The binder covered a surface of a PASTA domain-containing protein from Nocardiaceae, made up mainly of short stretches of strand, a loop rich in small residues and a proline-containing tail. All structures and binding outcomes here were computational predictions, not measurements, and only experiments could confirm them.

Target sequence: MAPTSSAPVLVPMPAVVCMNLQTAQNTIQAAGVFFSRSADATGAGRMQVLDSNWVVVGQQPSPGELVGEGDAVLSVVKIGEPNPC

Starting antibody Fv: VH: QVQLQQSGPRLVRPSQTLSLTCAISGDSSSIRLSYWSWIRQSPSRGLEWLGRTFLSKSGSNDYAVSVKSRITVNPDTSRNQFTLQLNSVTPEDTALYYCARQPVLPPPGGPNVFDYWGQGTLVTVSS VL: QSALTQPASVSGSPGQSITISCTGTSSDIGRYDGVNWYQQHPDKAPKVLLYEVSKRASGVSSRFSGSKSGNTASLTISGLQAEDQADYHCSSADDNGKKVFGGGTKLTVL

Here is the predicted structure of the unmutated complex.
């Protein structure tokens, strides 16, 4: 019962809070993880249609923690909405 | 994992300012990455969300339209607390006031709901 | 106007099913799936039951279920038990992410 030999790429999660969503996703891709997810931090469920209109206010995992494909999730609000930045 | 402890006067006269404080204790990383809200409850209106802040430097907040002209929520990051100020109160502001946390971490890390609440403070506005 | 409308009270007998409605508008419940339900026993703060219309919070019995049609969300409690006697609150958010609540529903178990 050996583990799967073809392990997924795990990279240190970059710090992306306070970037716009497009820049945050580009940064994660440059680190080696191509698919990441986003969600409306207010809980309303608004879709992120144009990524550059949204600001990252939370991330999972935290900066420096290892992250694999599809595991990064970014909480976002619209530009101009209250945020910690 | 976090606890919210409320304090402040329970009797306020009409036209004065209602002021409440919510002190937060627990895991500091969970505290920093959350919205912190004030919610009140009365028999006539039920639960009413008033506004929210981040525990970050003073800045923009999000307020309910119904109270926007009278409300201020102030974070105090050095003491892990935030305050409610509601100006020009009337007897209609009599209610049980709660502070509450809404995490901003995305699923599956947790739903974006009010998951931790203070004990509640019944504030009576009367002369 | 983003206030959500709930019936003031509902009642049922042990073992029955009851449904509590929560009606909003096309700018909140009708548009977004950020509908939550909270249970509140006397002298206690509300506790989350459901989020995102139908997802149960951790530890919540499968007797609690949720749905949405148009501008109306529904909480259904099956196999009603005495401990279900409480106040129930729905919540949603509008286009600006502002939170709104219903007026609350008192459930009496007879």

Binder residues carry H: for the heavy chain or L: for the light chain, and target residues have no prefix. Numbering runs sequentially along each chain.

## Design 1

The replacements L:G34A and L:G97K were expected to hurt binding badly. Both glycines had grazed the target loop around Ala44, and the variant could not be placed reliably. Side chains may have crowded this close approach.

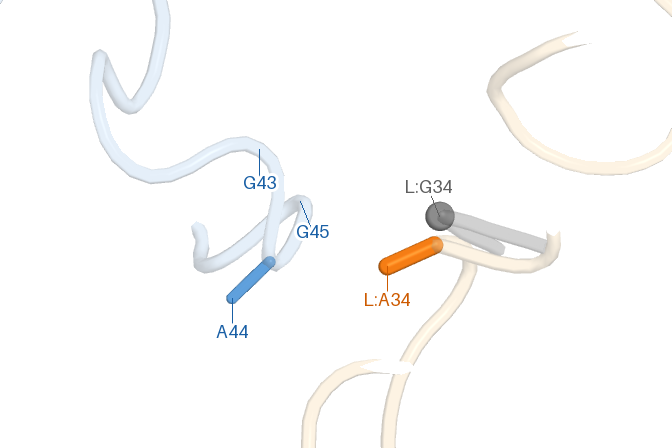
L:G34A is shown near Gly43, Ala44 and Gly45, with the old side chain gray, the new one orange and target residues blue. Dashes in these pictures mark polar contacts in a single prediction; a bond that most other predictions lack is treated as absent in the text.

## Design 2

H:L105S with L:G97H was also expected to hurt greatly. H:Leu105 had lightly touched Gln59 and Ser75, while L:Gly97 lay by Thr42, Ala44 and Arg46. No dependable complex emerged, so either lost hydrophobic surface or the histidine's bulk could have been responsible.

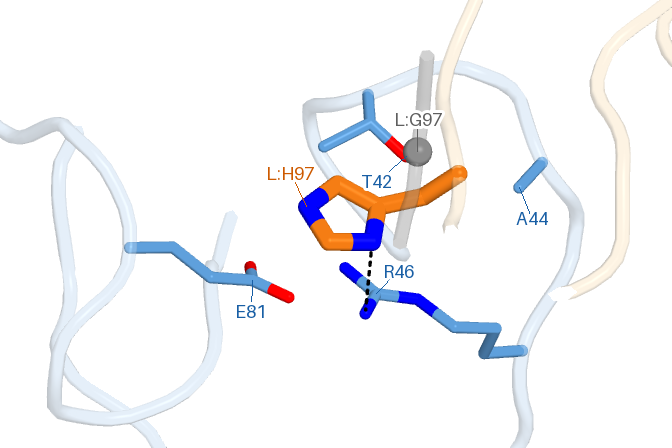
L:G97H is shown with target Thr42, Ala44, Arg46 and Glu81.

## Design 3

Together, H:Q102L, H:P106F and L:D94W were expected to hurt severely. H:Gln102 had hydrogen-bonded to the backbone of Ala41 and Thr42, which a leucine side chain cannot do. Large rings also replaced H:Pro106, against Gln60 and Val73, and L:Asp94, near Ala44. The new contacts were uncertain.

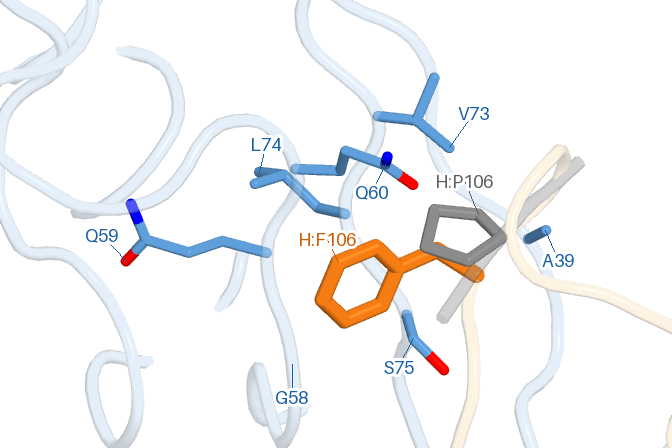
H:P106F appears beside target Gln60, Val73 and Ser75.

## Design 4

The pair H:Y35F and L:D94A was expected to hurt. H:Tyr35 had brushed Ala41, Thr42, Val77 and Pro82, and L:Asp94 had just reached Ala44. These faint contacts did not explain the loss, and the variant's placement was unreliable.

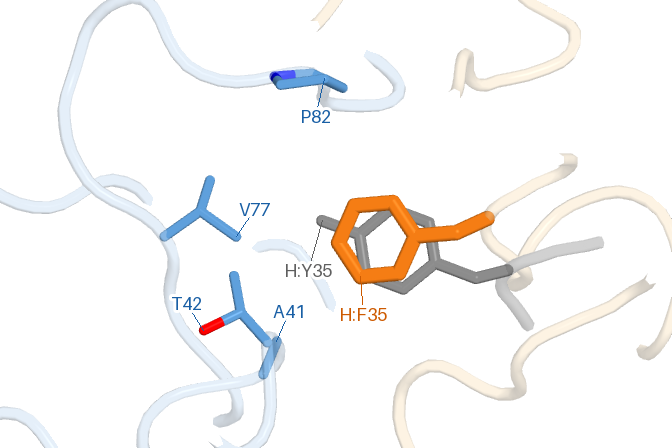
H:Y35F is drawn among target Ala41, Thr42, Val77 and Pro82.

## Design 5

Combining H:S56F and H:P106I was expected to hurt binding. The serine had rested on Pro84 and the proline on Gln60 and Val73. Larger side chains may have fitted poorly there, though no trustworthy structure showed this.

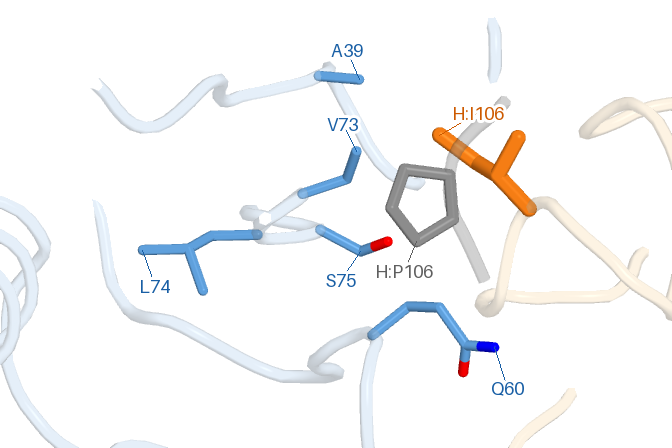
H:P106I is shown near target Gln60, Val73 and Ser75.

## Design 6

In CDR-H2, H:S60D and H:N61T were expected to hurt considerably. Both original residues had only skimmed Pro82, which left the cause unclear, and the variant had no well-defined binding position. The starting Fv remained the best design so far.

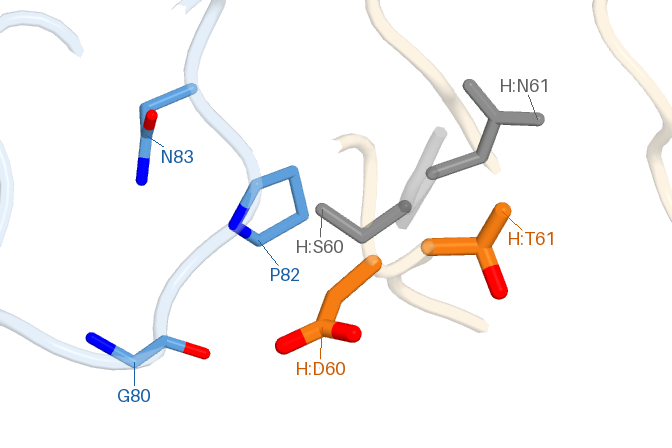
H:S60D and H:N61T appear with target Gly80, Pro82 and Asn83.

## Design 7

H:P111M with L:D95S was expected to help, and both were carried forward. Neither residue at H:111 held a steady target contact. The backbone of L:Asp95 had hydrogen-bonded to Arg46, whereas the serine merely grazed Ala44.

Elsewhere, H:Leu33 settled against Pro84, L:Arg31 bonded to the Ala44 backbone, and L:Tyr32 traded Arg46 for Gly45, while L:Lys99 lost its bond to Thr42. The benefit may therefore have come indirectly, through a reseating of the binder.

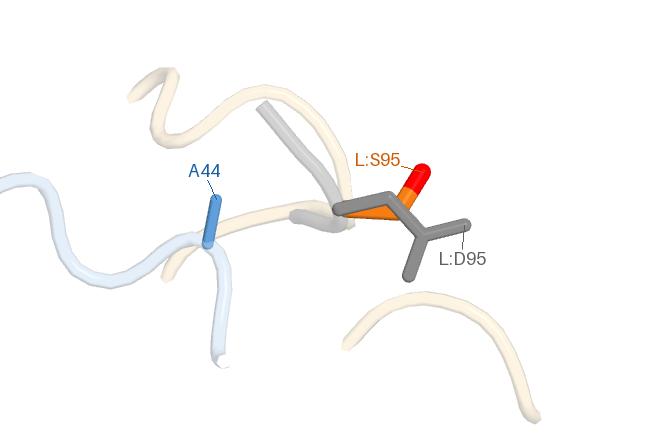
L:D95S is shown by target Ala44, with the old binder superimposed on the new pose.

## Design 8

Adding H:Y35F, L:R31N and L:K99Q was expected to help further, giving a new best design so far. Where H:Tyr35 had pressed only on Thr42, phenylalanine nestled among Ala41, Thr42, Val77 and Pro82, a largely nonpolar patch that plausibly suited a ring without a hydroxyl. L:Gln99 restored the hydrogen bond to the Thr42 backbone, while L:Asn31 lost the arginine's bond to Ala44. H:Y35F had also been part of unfavorable design 4, so it could not take the credit alone.

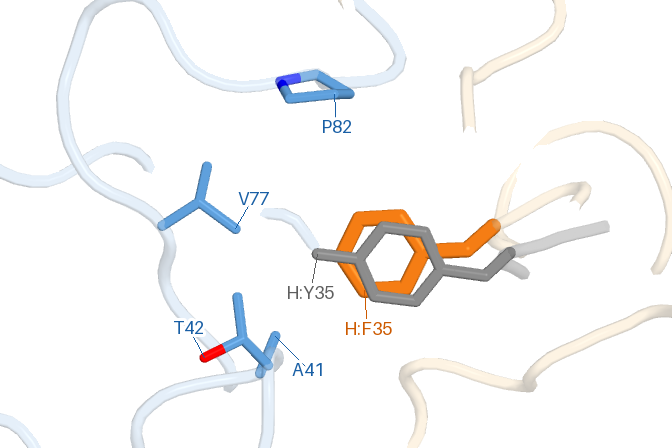
H:Y35F is shown against target Ala41, Thr42, Val77 and Pro82.

## Design 9

The replacements H:P107T and L:N96D were expected to help, and both joined the best design so far. The threonine gave up the proline's faint contact with Gln60. L:Asp96 stayed loosely beside Arg46, perhaps favored by the opposite charge, although it also brushed the acidic Glu81.

H:Leu105 now lay against Gln59 and Gln60 and H:Asn112 bonded to the Ala41 backbone, while H:Pro106 left Val73. Removing a proline may have let CDR-H3 settle differently along the strand.

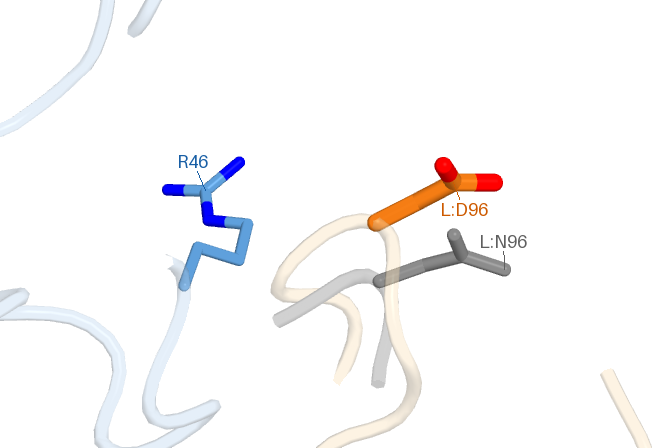
L:N96D appears next to target Arg46.

## Design 10

In CDR-H3, H:V104G and H:P106T were expected to hurt sharply. H:Val104 had fitted against Ala41 and Val57, its backbone bonded to Ser75, and H:Pro106 had leaned on Gln60. The variant could not be positioned with confidence, possibly because it lost both nonpolar packing and loop stiffness.

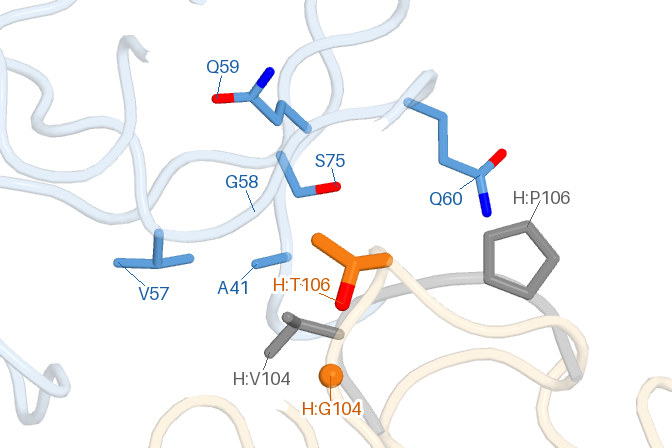
H:V104G and H:P106T are drawn with target Ala41, Val57, Gln60 and Ser75.

## Design 11

Pairing H:L33I with H:L105Y was expected to hurt a great deal. H:Leu105 had spanned Gly58, Gln59 and Gln60, but tyrosine kept only Gln60. H:Ile33 left Pro84 and scarcely reached Gln60. H:Arg32 also lost Pro84, and H:Phe35 lost Thr42 and Val77. New hydrogen bonds from CDR-H2 serines to the tail's backbone apparently could not offset the lost packing.

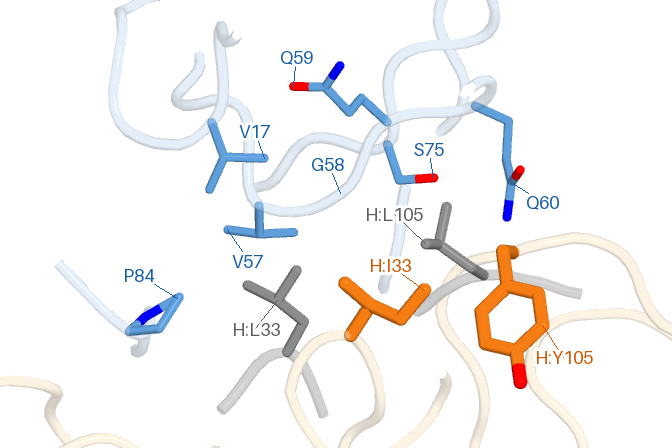
H:L105Y and H:L33I are shown with target Gly58, Gln59, Gln60 and Pro84.

## Design 12

H:L105Y, L:D96W and L:G97D were expected to hurt heavily. They removed the leucine lying along Gly58 to Gln60 and enlarged both light-chain residues near Arg46. Crowding was a possible cause, but the new contacts could not be established.

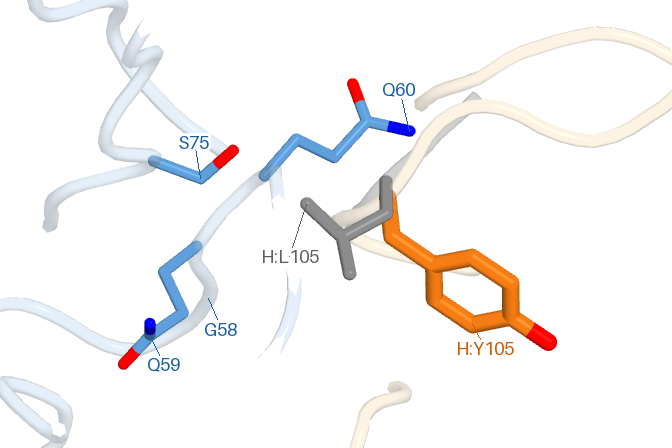
H:L105Y is shown by target Gly58, Gln59, Gln60 and Ser75, with the variant superimposed on the earlier design's pose.

## Design 13

Introducing H:F35L and H:T53Y was expected to hurt badly. H:Phe35 had bridged Ala41, Thr42, Val77 and Pro82, and H:Thr53 had just touched Pro82. No reliable complex formed in the model; leucine may have underfilled the ring's space, or tyrosine may have been too bulky.

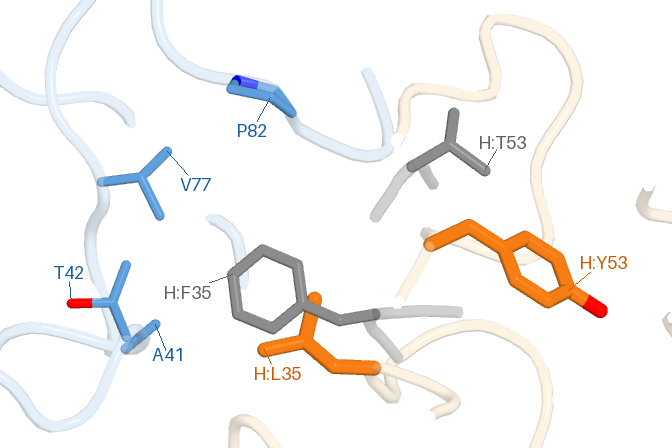
H:F35L and H:T53Y appear with target Ala41, Thr42, Val77 and Pro82.

## Design 14

H:L33F with L:Y32I was expected to make little difference, and neither was kept. H:Phe33 met Val17 instead of Pro84, and L:Ile32 held only Ala44 where tyrosine had covered Gly43 to Gly45. Contacts from H:Arg32 to Pro84, H:Leu105 to Gln60 and H:Asn112 to Ala41 also disappeared. The new hydrophobic contact with Val17 may have compensated.

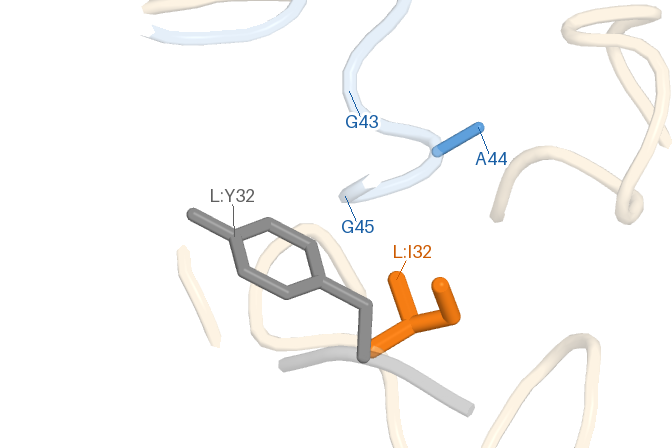
L:Y32I is drawn beside target Gly43, Ala44 and Gly45.

## Design 15

The combination of H:F35V and L:N31I was expected to hurt severely. Valine probably lacked the ring's reach from Ala41 to Pro82. In the best design so far, L:Asn31 had come to hydrogen-bond with the Ala44 backbone, which isoleucine's side chain cannot do. The variant's own contacts remained uncertain.

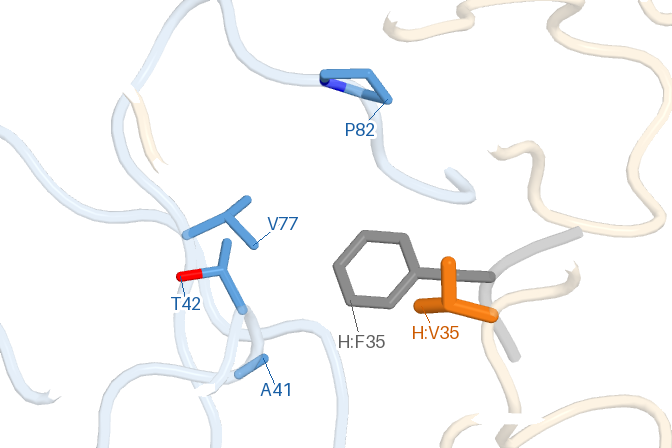
H:F35V is shown among target Ala41, Thr42, Val77 and Pro82.

## Design 16

Together, H:S58I and L:Y32P were expected to hurt greatly. Isoleucine lost the serine's slight contact with Asn83 and Cys85, and proline only grazed Gly45 where tyrosine had lain across Gly43 to Gly45. Although L:Ala93 gained Gly43, H:Arg32 and H:Leu33 came off Pro84 and H:Phe35 came off Val77, suggesting a disturbance across both chains.

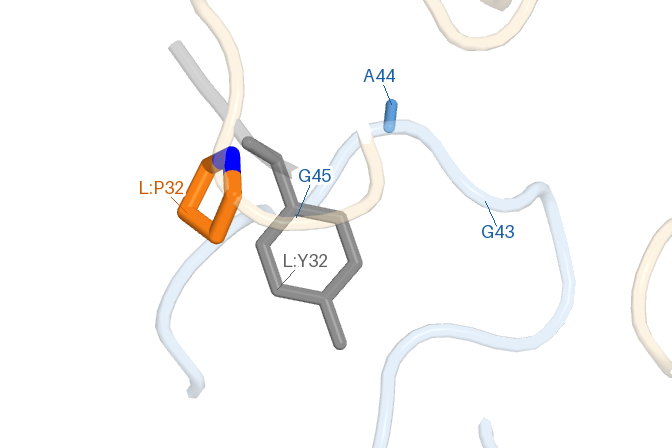
L:Y32P appears by target Gly43, Ala44 and Gly45.

## Design 17

H:F54Y and H:S56N were expected to hurt binding sharply. H:Phe54 had sat against Val57, Pro82, Asn83 and Pro84, while H:Ser56 bonded to the Asn83 backbone and touched Pro84. This snug site may have lacked room for an added hydroxyl or a larger amide, though no dependable structure was obtained.

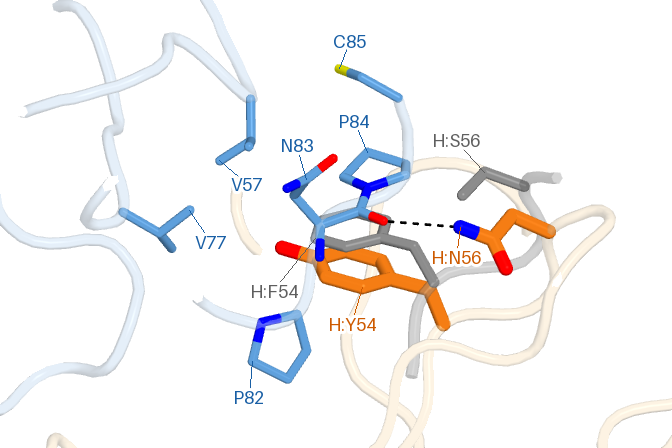
H:F54Y and H:S56N are shown with target Val57, Pro82, Asn83 and Pro84.

## The resulting binder

Design 9 was the best overall and was predicted to bind far better than the start. It carried H:Y35F, H:P107T, H:P111M, L:R31N, L:D95S, L:N96D and L:K99Q.

Final sequence: VH: QVQLQQSGPRLVRPSQTLSLTCAISGDSSSIRLSFWSWIRQSPSRGLEWLGRTFLSKSGSNDYAVSVKSRITVNPDTSRNQFTLQLNSVTPEDTALYYCARQPVLPTPGGMNVFDYWGQGTLVTVSS VL: QSALTQPASVSGSPGQSITISCTGTSSDIGNYDGVNWYQQHPDKAPKVLLYEVSKRASGVSSRFSGSKSGNTASLTISGLQAEDQADYHCSSADSDGKQVFGGGTKLTVL

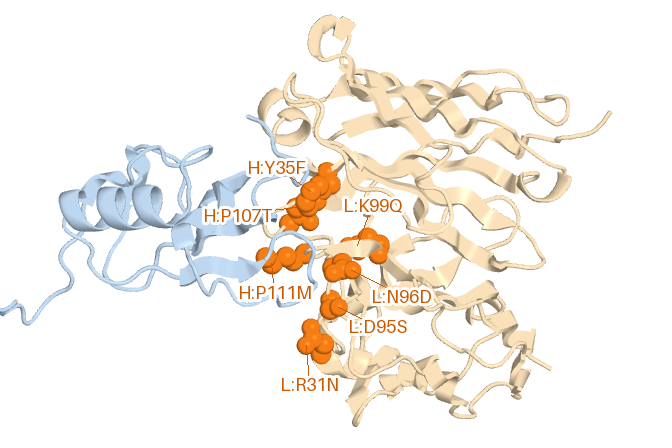
The final complex is shown with the target pale blue, the binder pale orange and side chains that differ from the start as orange spheres.

The predictions favored a nonpolar heavy-chain core: phenylalanines at H:35 and H:54 against the target's valines and tail prolines, with H:Val104, H:Leu105 and H:Pro106 along the strand from Val57 to Gln60. L:Tyr32 and the small L:Ala93 covered the loop around Ala44. Neutral polar side chains at H:Ser56, H:Asn112, L:Asn31 and L:Gln99 supplied hydrogen bonds to exposed target backbone.

Because replacements always came in groups, single positions could be judged only tentatively. With that caution, the predictions argued against smaller aliphatic residues at H:35, larger residues at H:56, proline at L:32, any side chain in place of L:Gly97, and disturbing the run from H:Val104 to H:Pro106.